Shaping a minibinder against a NusG-like domain

The starting design is a helical minibinder of 81 residues that lays its second and third helices against the target, a NusG-like N-terminal domain-containing protein from Magnetospirillum fulvum. All structures and binding effects here are model predictions, not experimental results.

Target sequence: MQKWYVVRAKPRSENLAATHLARQGFRVFLPQYTTTVKHARRSTHVHRPLFPGYLFVGFDRETARWRSILGTIGVLDLIRNGDHPVSVPENVVEGLIAEGGENGLIQRAEDVLRPGSTVRITEGPFALFVGRLLSLNDKERTTVLLSVMNREIEVLLPRESIEATP

Starting binder sequence: EDKILKELIKIYKEEKKKIKKDVKDEEDAEELLQMLKRFFVLALPIYFAAKKNGGDEEEANAALIFFKDAVKALREERKAR

Computed backbone of the complex, before any changes:
């Protein structure tokens, strides 16, 4: 049965690793997000890995030659507990795929945001989480209340990093 | 009380404190803190899924293994800067 596993790639070589893993026949998913980079007083939009240095690889541990992953260009390690690769729940990875499509690009929704609305975080450290919008501090920042394991955490997030949920 | 979740939160809090203390450049510190947060946020779904699927401690421990490895990688990244 195929599961999703975590591969550690050489920094800034995530795409290279993804390409070579895919050529070997593995399912590969490299989630990314769009962010703004300032350089010499200029702002540009770039794509960054959602998890720098990491990507997801799908295979059946019982039938696949998964040890070849360790010798793949751009790959540093397959995250393991001993000889046991560490799997990620299918719904987590499939949820990210549904969010970003086949390209893995997580996009910001341009929905109307109101205090008390349920919102999904689309980028930054709390991507994947659903929370409740507490306030629109200004056009650039919002306060979101996250519920994590029966704990509520207030976080200040850029407005472009949240979207209303259907 | 869940020991794995407590350890995840403990490691997150300890590394956050170390980054704020040891990293002098505020821009570098903020970048490292964002990376730490992303890895913590990924570790939580791994943990939750394992507990929901019958509470297999080995599967729940996968979240801890992943997060510890990510923290180690962040420490190496910090030293390279």
């Amino acid at each position: 049965m195929q599961k999703w596993y975590v591969v550690r790639a050489k920094p800034r070589s995530e795409n290279l690793a993804a390409t070579h893993l895919a050529r070997q026949g593995f399912r590969v998913f490299l989630p990314q997000y769009t962010t703004t980079v300032k350089h010499a007083r200029r702002s540009t939009h770039v794509h960054r890995p959602l998890f720098p240095g990491y990507l997801f690889v799908g295979f059946d541990r019982e039938t696949a030659r998964w040890r070849s992953i360790l010798g793949t260009i751009g790959v540093l390690d397959l995250i393991r507990n001993g000889d046991h690769p560490v799997s990620v729940p299918e719904n987590v990875v499939e949820g990210l795929i549904a969010e970003g499509g086949e390209n893995g690009l997580i996009q910001r929704a341009e929905d109307v945001l109101r205090p008390g609305s349920t919102v999904r975080i689309t980028e930054g450290p709390f991507a994947l989480f659903v929370g409740r919008l507490l306030s629109l501090n200004d056009k650039e920042r919002t306060t979101v209340l996250l519920s994590v394991m029966n704990r509520e955490i207030e976080v200040l997030l850029p407005r472009e990093s949240i979207e209303a949920t259907p | 009380e869940d020991k794995i979740l407590k350890e995840l939160i403990k490691i997150y809090k300890e590394e956050k404190k170390k980054i704020k203390k040891d990293v002098k450049d505020e821009e570098d510190a903020e970048e490292l803190l964002q990376m730490l947060k992303r890895f913590f946020v990924l570790a939580l779904p791994i943990y939750f899924a394992a507990k929901k699927n019958g509470g297999d401690e080995e599967e729940a421990n996968a979240a801890l293994i992943f997060f510890k490895d990510a923290v180690k990688a962040l420490r190496e990244e910090r030293k390279a800067r």

From the binder's second helix, Phe39 and Leu42 cover a hydrophobic target patch formed by Phe51, Pro52, Tyr54 and Phe56. From its third helix, Phe66, Asp69 and Ala70 gather around the target's Tyr54. Each variant mutates the best design so far, initially this starting binder.

The first variant puts tryptophan in place of both Phe39 and Asp69, and phenylalanine in place of Glu76. Phe39 lies on the hydrophobic patch, Asp69 hydrogen-bonds to target Tyr54, and Glu76 has no lasting contact. The variant is predicted to bind far worse. The model cannot place it reliably; crowding near target Tyr54 is plausible, but no single mutation can be blamed.

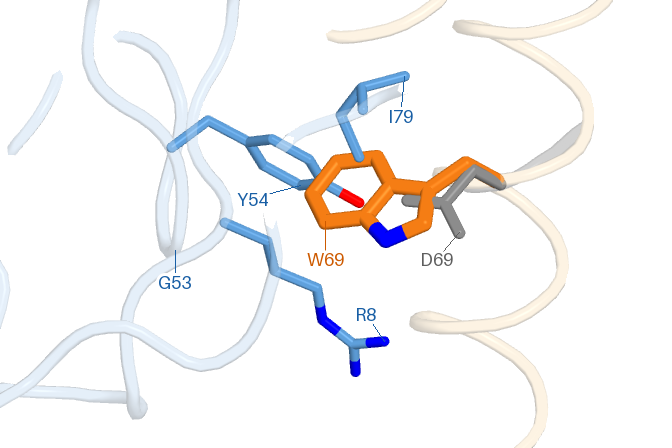
Tryptophan (orange) in place of Asp69 (gray), laid onto the earlier pose beside target Arg8, Tyr54 and Ile79 (blue). Each close-up shows one of several predicted models, with close polar atoms joined by dashes; a bond that most other predictions lack is treated as absent in the text.

Next comes glutamine in place of Arg38, a second-helix residue touching target Tyr33, Leu50 and Pro125. This comes out behind in the prediction. No dependable binding position emerges, which suggests that arginine helps seat the starting design.

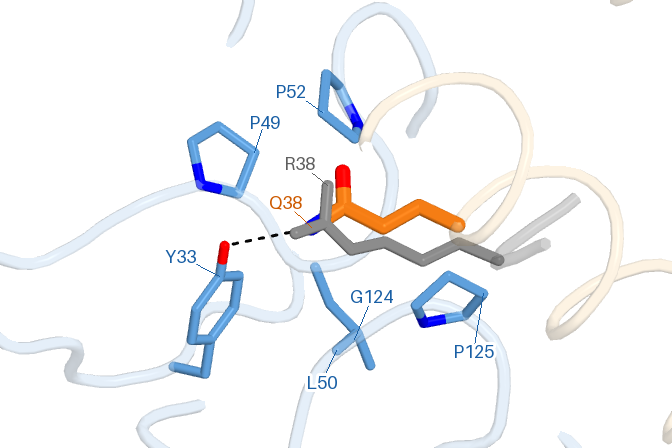
Glutamine in place of Arg38, with target Tyr33, Leu50 and Pro125.

Isoleucine in place of Met35 changes a second-helix residue that only grazes target Pro52. The mutation is predicted to be beneficial and is kept. Isoleucine rests against the proline, the binder shifts, and its Arg38 gains a hydrogen bond to the backbone of target Leu50. A stiffer, branched side chain probably fits the ring better than flexible methionine.

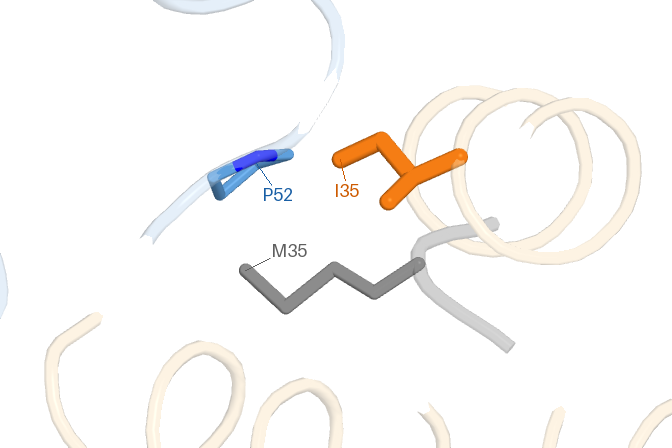
Isoleucine in place of Met35, with target Pro52.

The next variant combines methionine in place of Lys37, lysine in place of Leu44 and tryptophan in place of Phe66. Of the old residues, only Phe66 steadily touches the target, at Val6 and Tyr54. By the model, this variant is far less likely to bind. The binder moves and tryptophan meets target Tyr54 and Ile79, while the other two positions stay unengaged. The larger ring may be disruptive, though its effect is not isolated.

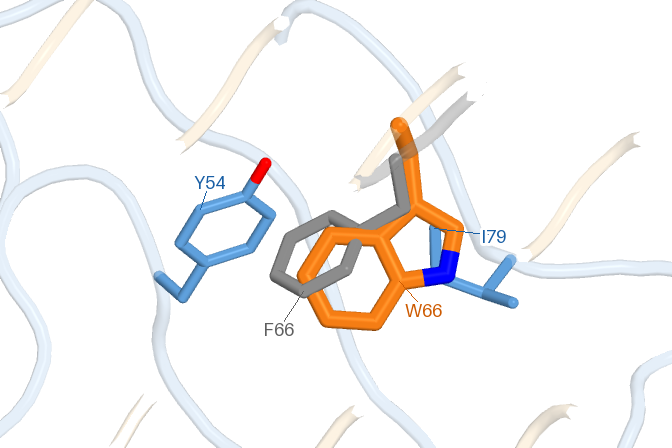
Tryptophan in place of Phe66 near target Tyr54 and Ile79, with the old binder laid onto the new pose.

Asparagine in place of Lys37 alters one of those unengaged second-helix positions alone. The change is predicted to be neutral and is not kept. Although the pose shifts, asparagine also finds no steady partner, which may be why it matters little.

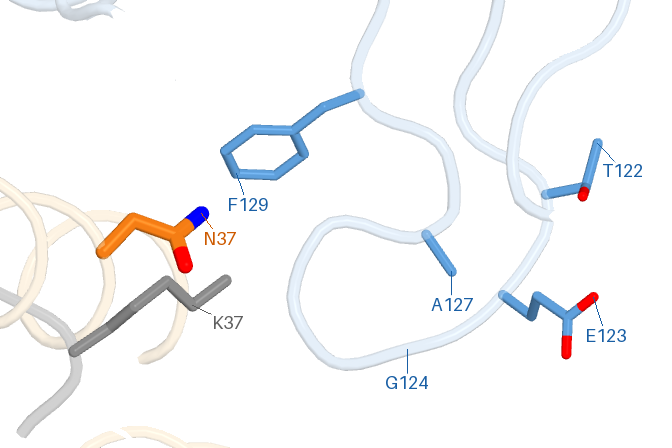
Asparagine in place of Lys37, with target Thr122, Glu123 and Phe129.

Another variant has tryptophan in place of Arg38, glutamine in place of Glu58 and phenylalanine in place of Asp69. Arg38 touches target Leu50 and Phe51, Glu58 makes a backbone hydrogen bond with target Asn81, and Asp69 pairs with target Arg8 and Tyr54. The combination comes out far behind in the prediction. It has no trustworthy pose, perhaps because bulky rings replace polar contacts on both helices.

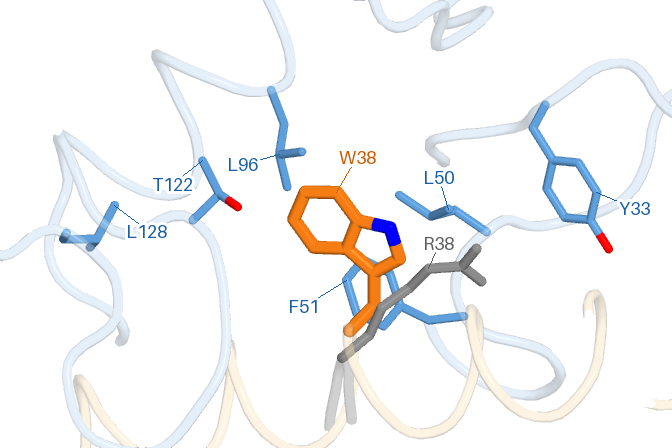
Tryptophan in place of Arg38, with target Tyr33, Leu50 and Phe51.

Now consider tyrosine in place of Phe40, serine in place of Val41 and asparagine in place of Ala73. The first two lack steady contacts in the current pose, and Ala73, on the third helix, just brushes target Arg8 and Tyr54. This variant is predicted to bind better, and all three mutations carry forward.

As the binder resettles, Ser41 hydrogen-bonds to the backbone of target Thr122 and touches target Leu128. Asn73 hydrogen-bonds to target Arg8 and Tyr54, while Tyr40 remains free. The added polar contacts probably help, but the credit belongs to the set.

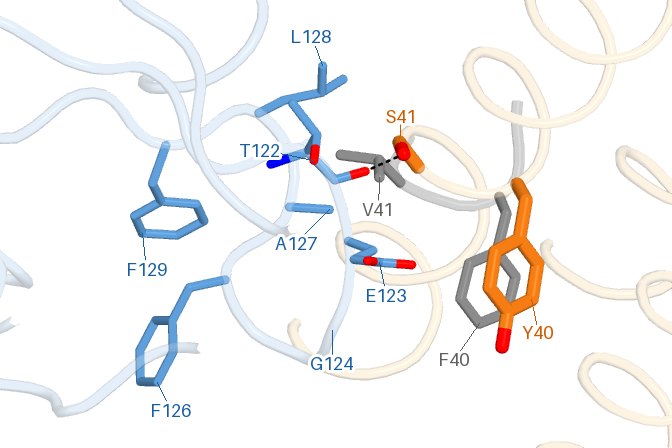
Serine in place of Val41 and tyrosine in place of Phe40, with target Thr122, Ala127 and Leu128.

Glutamine in place of Asp69 removes the charge from a residue that forms a salt bridge with target Arg8 and hydrogen-bonds to target Tyr54. The prediction comes out about level, so aspartate stays. Glutamine loses those bonds but still lies against the arginine, suggesting that the salt bridge itself is dispensable.

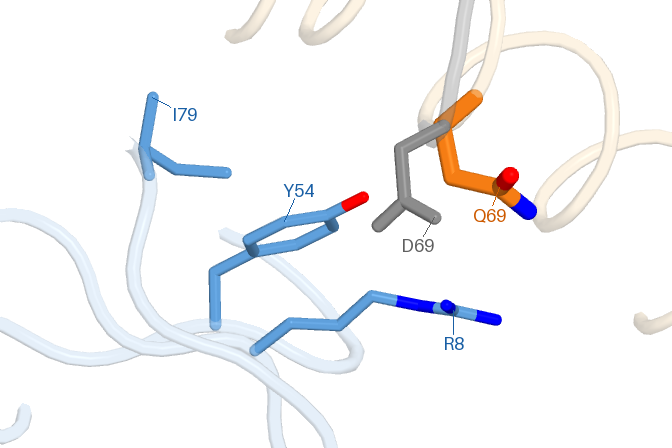
Glutamine in place of Asp69, with target Arg8, Tyr54 and Ile79.

Tyrosine in place of Glu59 enlarges a third-helix residue in faint contact with target Ser87. It is predicted to be deleterious. Tyrosine gains a hydrogen bond to target Arg61, while the binder's Pro45 loses touch with target Ala127. These contacts do not clearly explain the result.

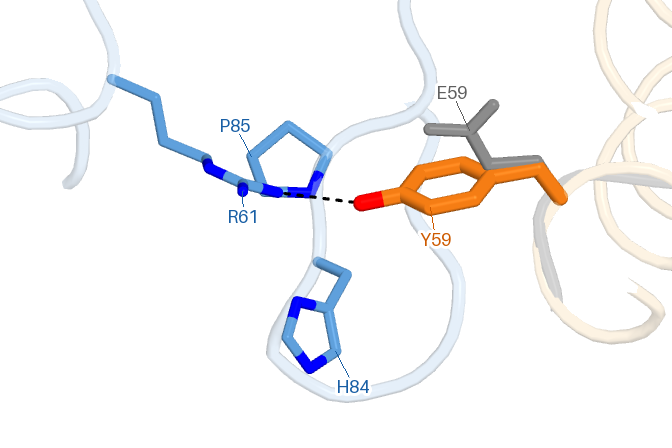
Tyrosine in place of Glu59 near target Arg61, His84 and Pro85, with the old binder laid onto the new pose.

Glutamate in place of Asn73 puts a charge where the binder hydrogen-bonds to target Arg8 and Tyr54. The variant is about as likely to bind, by the model, and asparagine stays. Glutamate forms a salt bridge with the arginine, but the pose shifts and other contacts lapse, including the bond from Ser41 to target Thr122. Gains and losses may cancel.

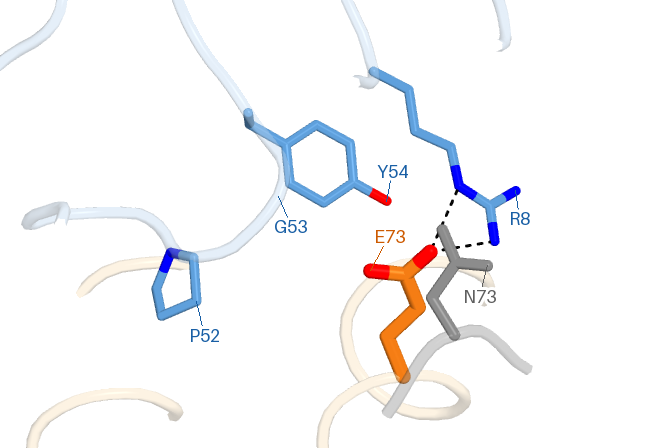
Glutamate in place of Asn73, with target Arg8 and Tyr54.

Along the second helix, the next variant places tryptophan in place of Arg38, valine in place of Ser41 and histidine in place of Pro45. Arg38 and Ser41 hydrogen-bond to the target backbone at Leu50 and Thr122 respectively, and Pro45 touches target Val92 and Ala127. It is predicted to bind worse. All three new residues reach the target, but those backbone bonds disappear, a possible cost that cannot be separated from the histidine's effect.

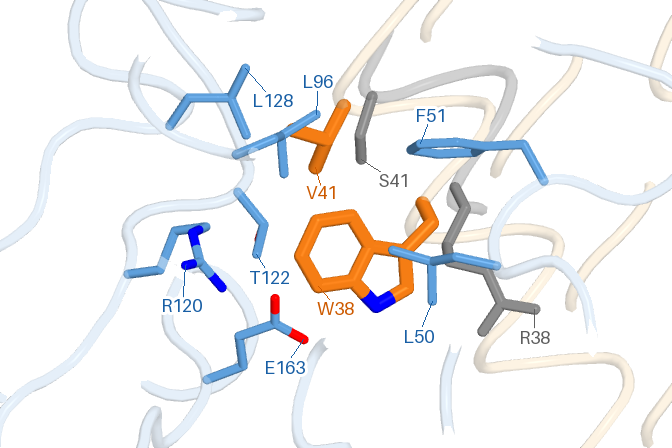
Tryptophan in place of Arg38 and valine in place of Ser41, with target Leu50, Phe51 and Thr122.

Leucine in place of Asp69 offers target Arg8 and Tyr54 a partner of similar shape without polarity. This comes out far behind in the prediction. Leucine makes only glancing contact with them and with target Ile79. Since glutamine is tolerated, the site seems to need a polar side chain more than a negative charge.

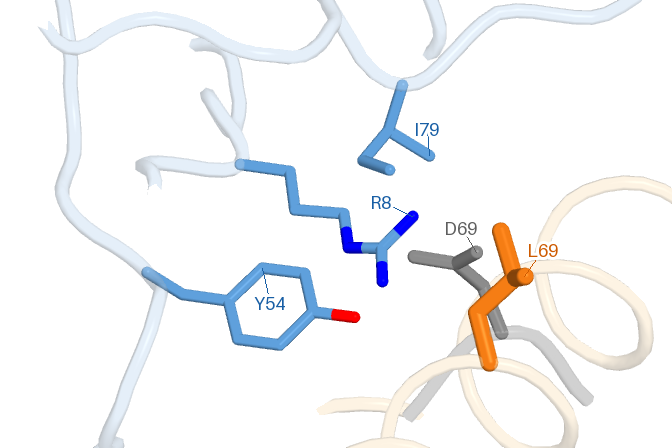
Leucine in place of Asp69, with target Arg8, Tyr54 and Ile79.

Glutamine in place of Phe48 removes a second-helix ring that leans on target Pro125. The mutation is predicted to be neutral and is not adopted. Glutamine hydrogen-bonds to the backbone of target Leu128, perhaps offsetting the contacts lost here and elsewhere.

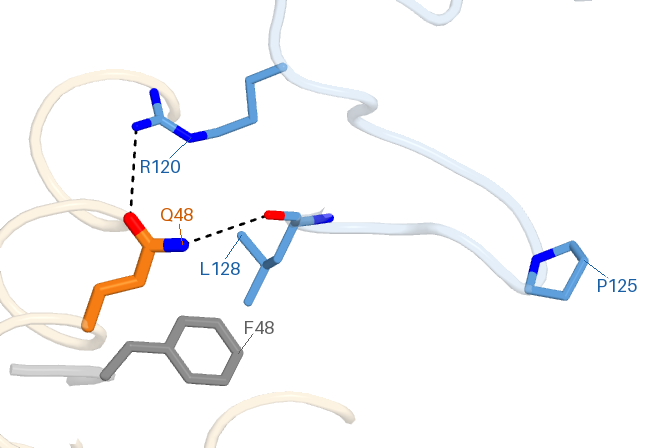
Glutamine in place of Phe48, with target Arg120, Pro125 and Leu128.

Valine in place of Phe39 shrinks the residue covering target Phe51, Pro52 and Tyr54. By the model, the variant is less likely to bind. Valine scarcely reaches target Phe51 and misses the others, so hydrophobicity without reach appears insufficient.

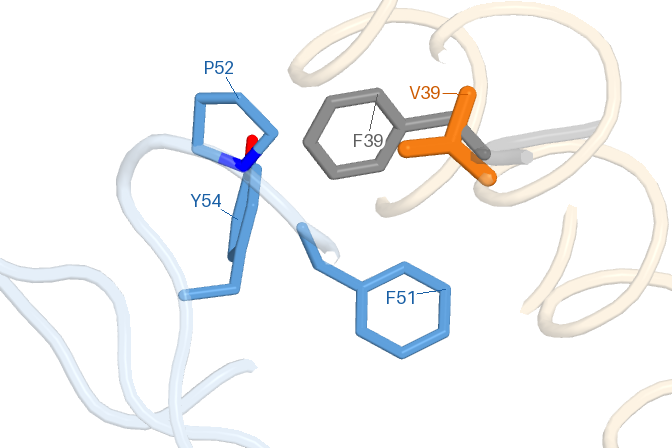
Valine in place of Phe39, with target Phe51, Pro52 and Tyr54.

Arginine in place of Pro45 brings a long, charged side chain to a position touching target Val92 and Ala127. It comes out ahead in the prediction and is kept. Arginine lies along target Leu96 and Pro166 and forms a salt bridge with target Glu99. The binder shifts, its Arg38 pairing with target Glu110 and its Ser41 losing the bond to target Thr122. Arginine probably suits a hydrophobic surface bordered by an acid, and removing proline may also steady the helix.

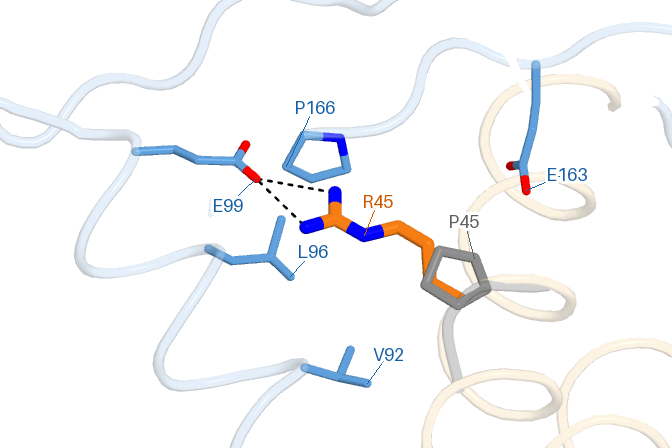
Arginine in place of Pro45 near target Leu96, Glu99 and Pro166, with the old binder laid onto the new pose.

Asparagine in place of Arg38 shortens a residue that now contacts target Leu50, Phe51 and Glu110 and sits near the like charge of target Arg108. The variant is predicted to bind about equally well, and arginine stays. Asparagine retains the hydrogen bond to the target's Leu50 backbone and the contact with its Phe51, probably shedding attraction and repulsion together. Glutamine's poorer showing comes from a different sequence and pose, so tolerance here may depend on context.

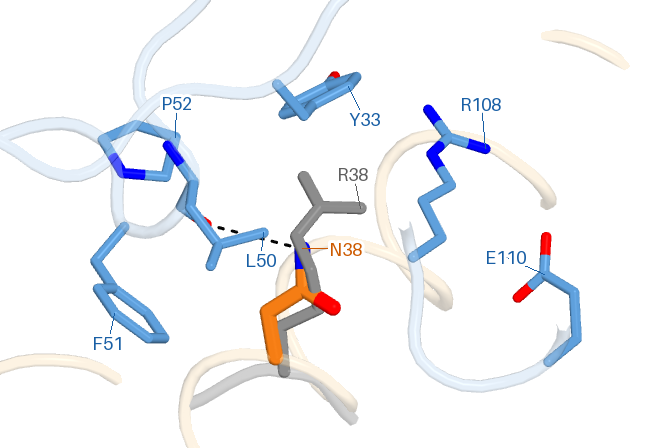
Asparagine in place of Arg38, with target Leu50, Phe51, Arg108 and Glu110.

The best design overall carries Ile35, Tyr40, Ser41, Arg45 and Asn73. It is predicted to bind far better than the start, and the model is confident in its interface.

Final binder sequence: EDKILKELIKIYKEEKKKIKKDVKDEEDAEELLQILKRFYSLALRIYFAAKKNGGDEEEANAALIFFKDAVKNLREERKAR

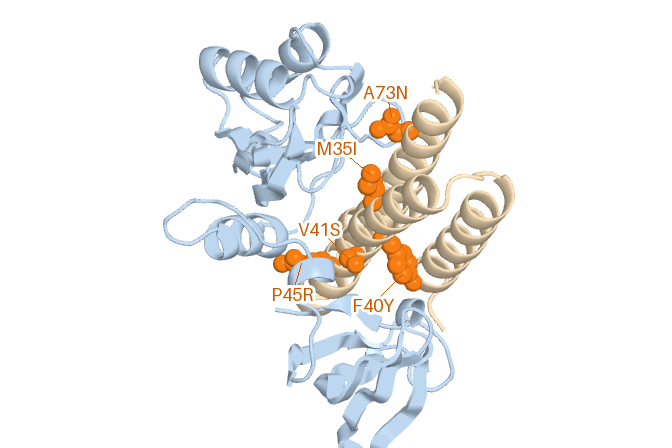
The final complex, with the target pale blue, the binder pale orange and the mutated side chains as orange spheres.

The predictions favor a hydrophobic center, with binder Ile35 on target Pro52, a ring at binder position 39 spanning target Phe51 and Tyr54, and the binder's Leu42 and Phe66 alongside. Around it they favor polar partners: aspartate or glutamine at binder position 69 and asparagine or glutamate at 73, all facing target Arg8. They also favor a side chain at binder position 38 that hydrogen-bonds to the target's Leu50 backbone, and arginine at 45 reaching target Glu99. They disfavor leucine at binder position 69, valine at 39 and tyrosine at 59. Larger aromatic residues at 38, 39, 66 and 69 also look unpromising, though that evidence comes only from combined mutations.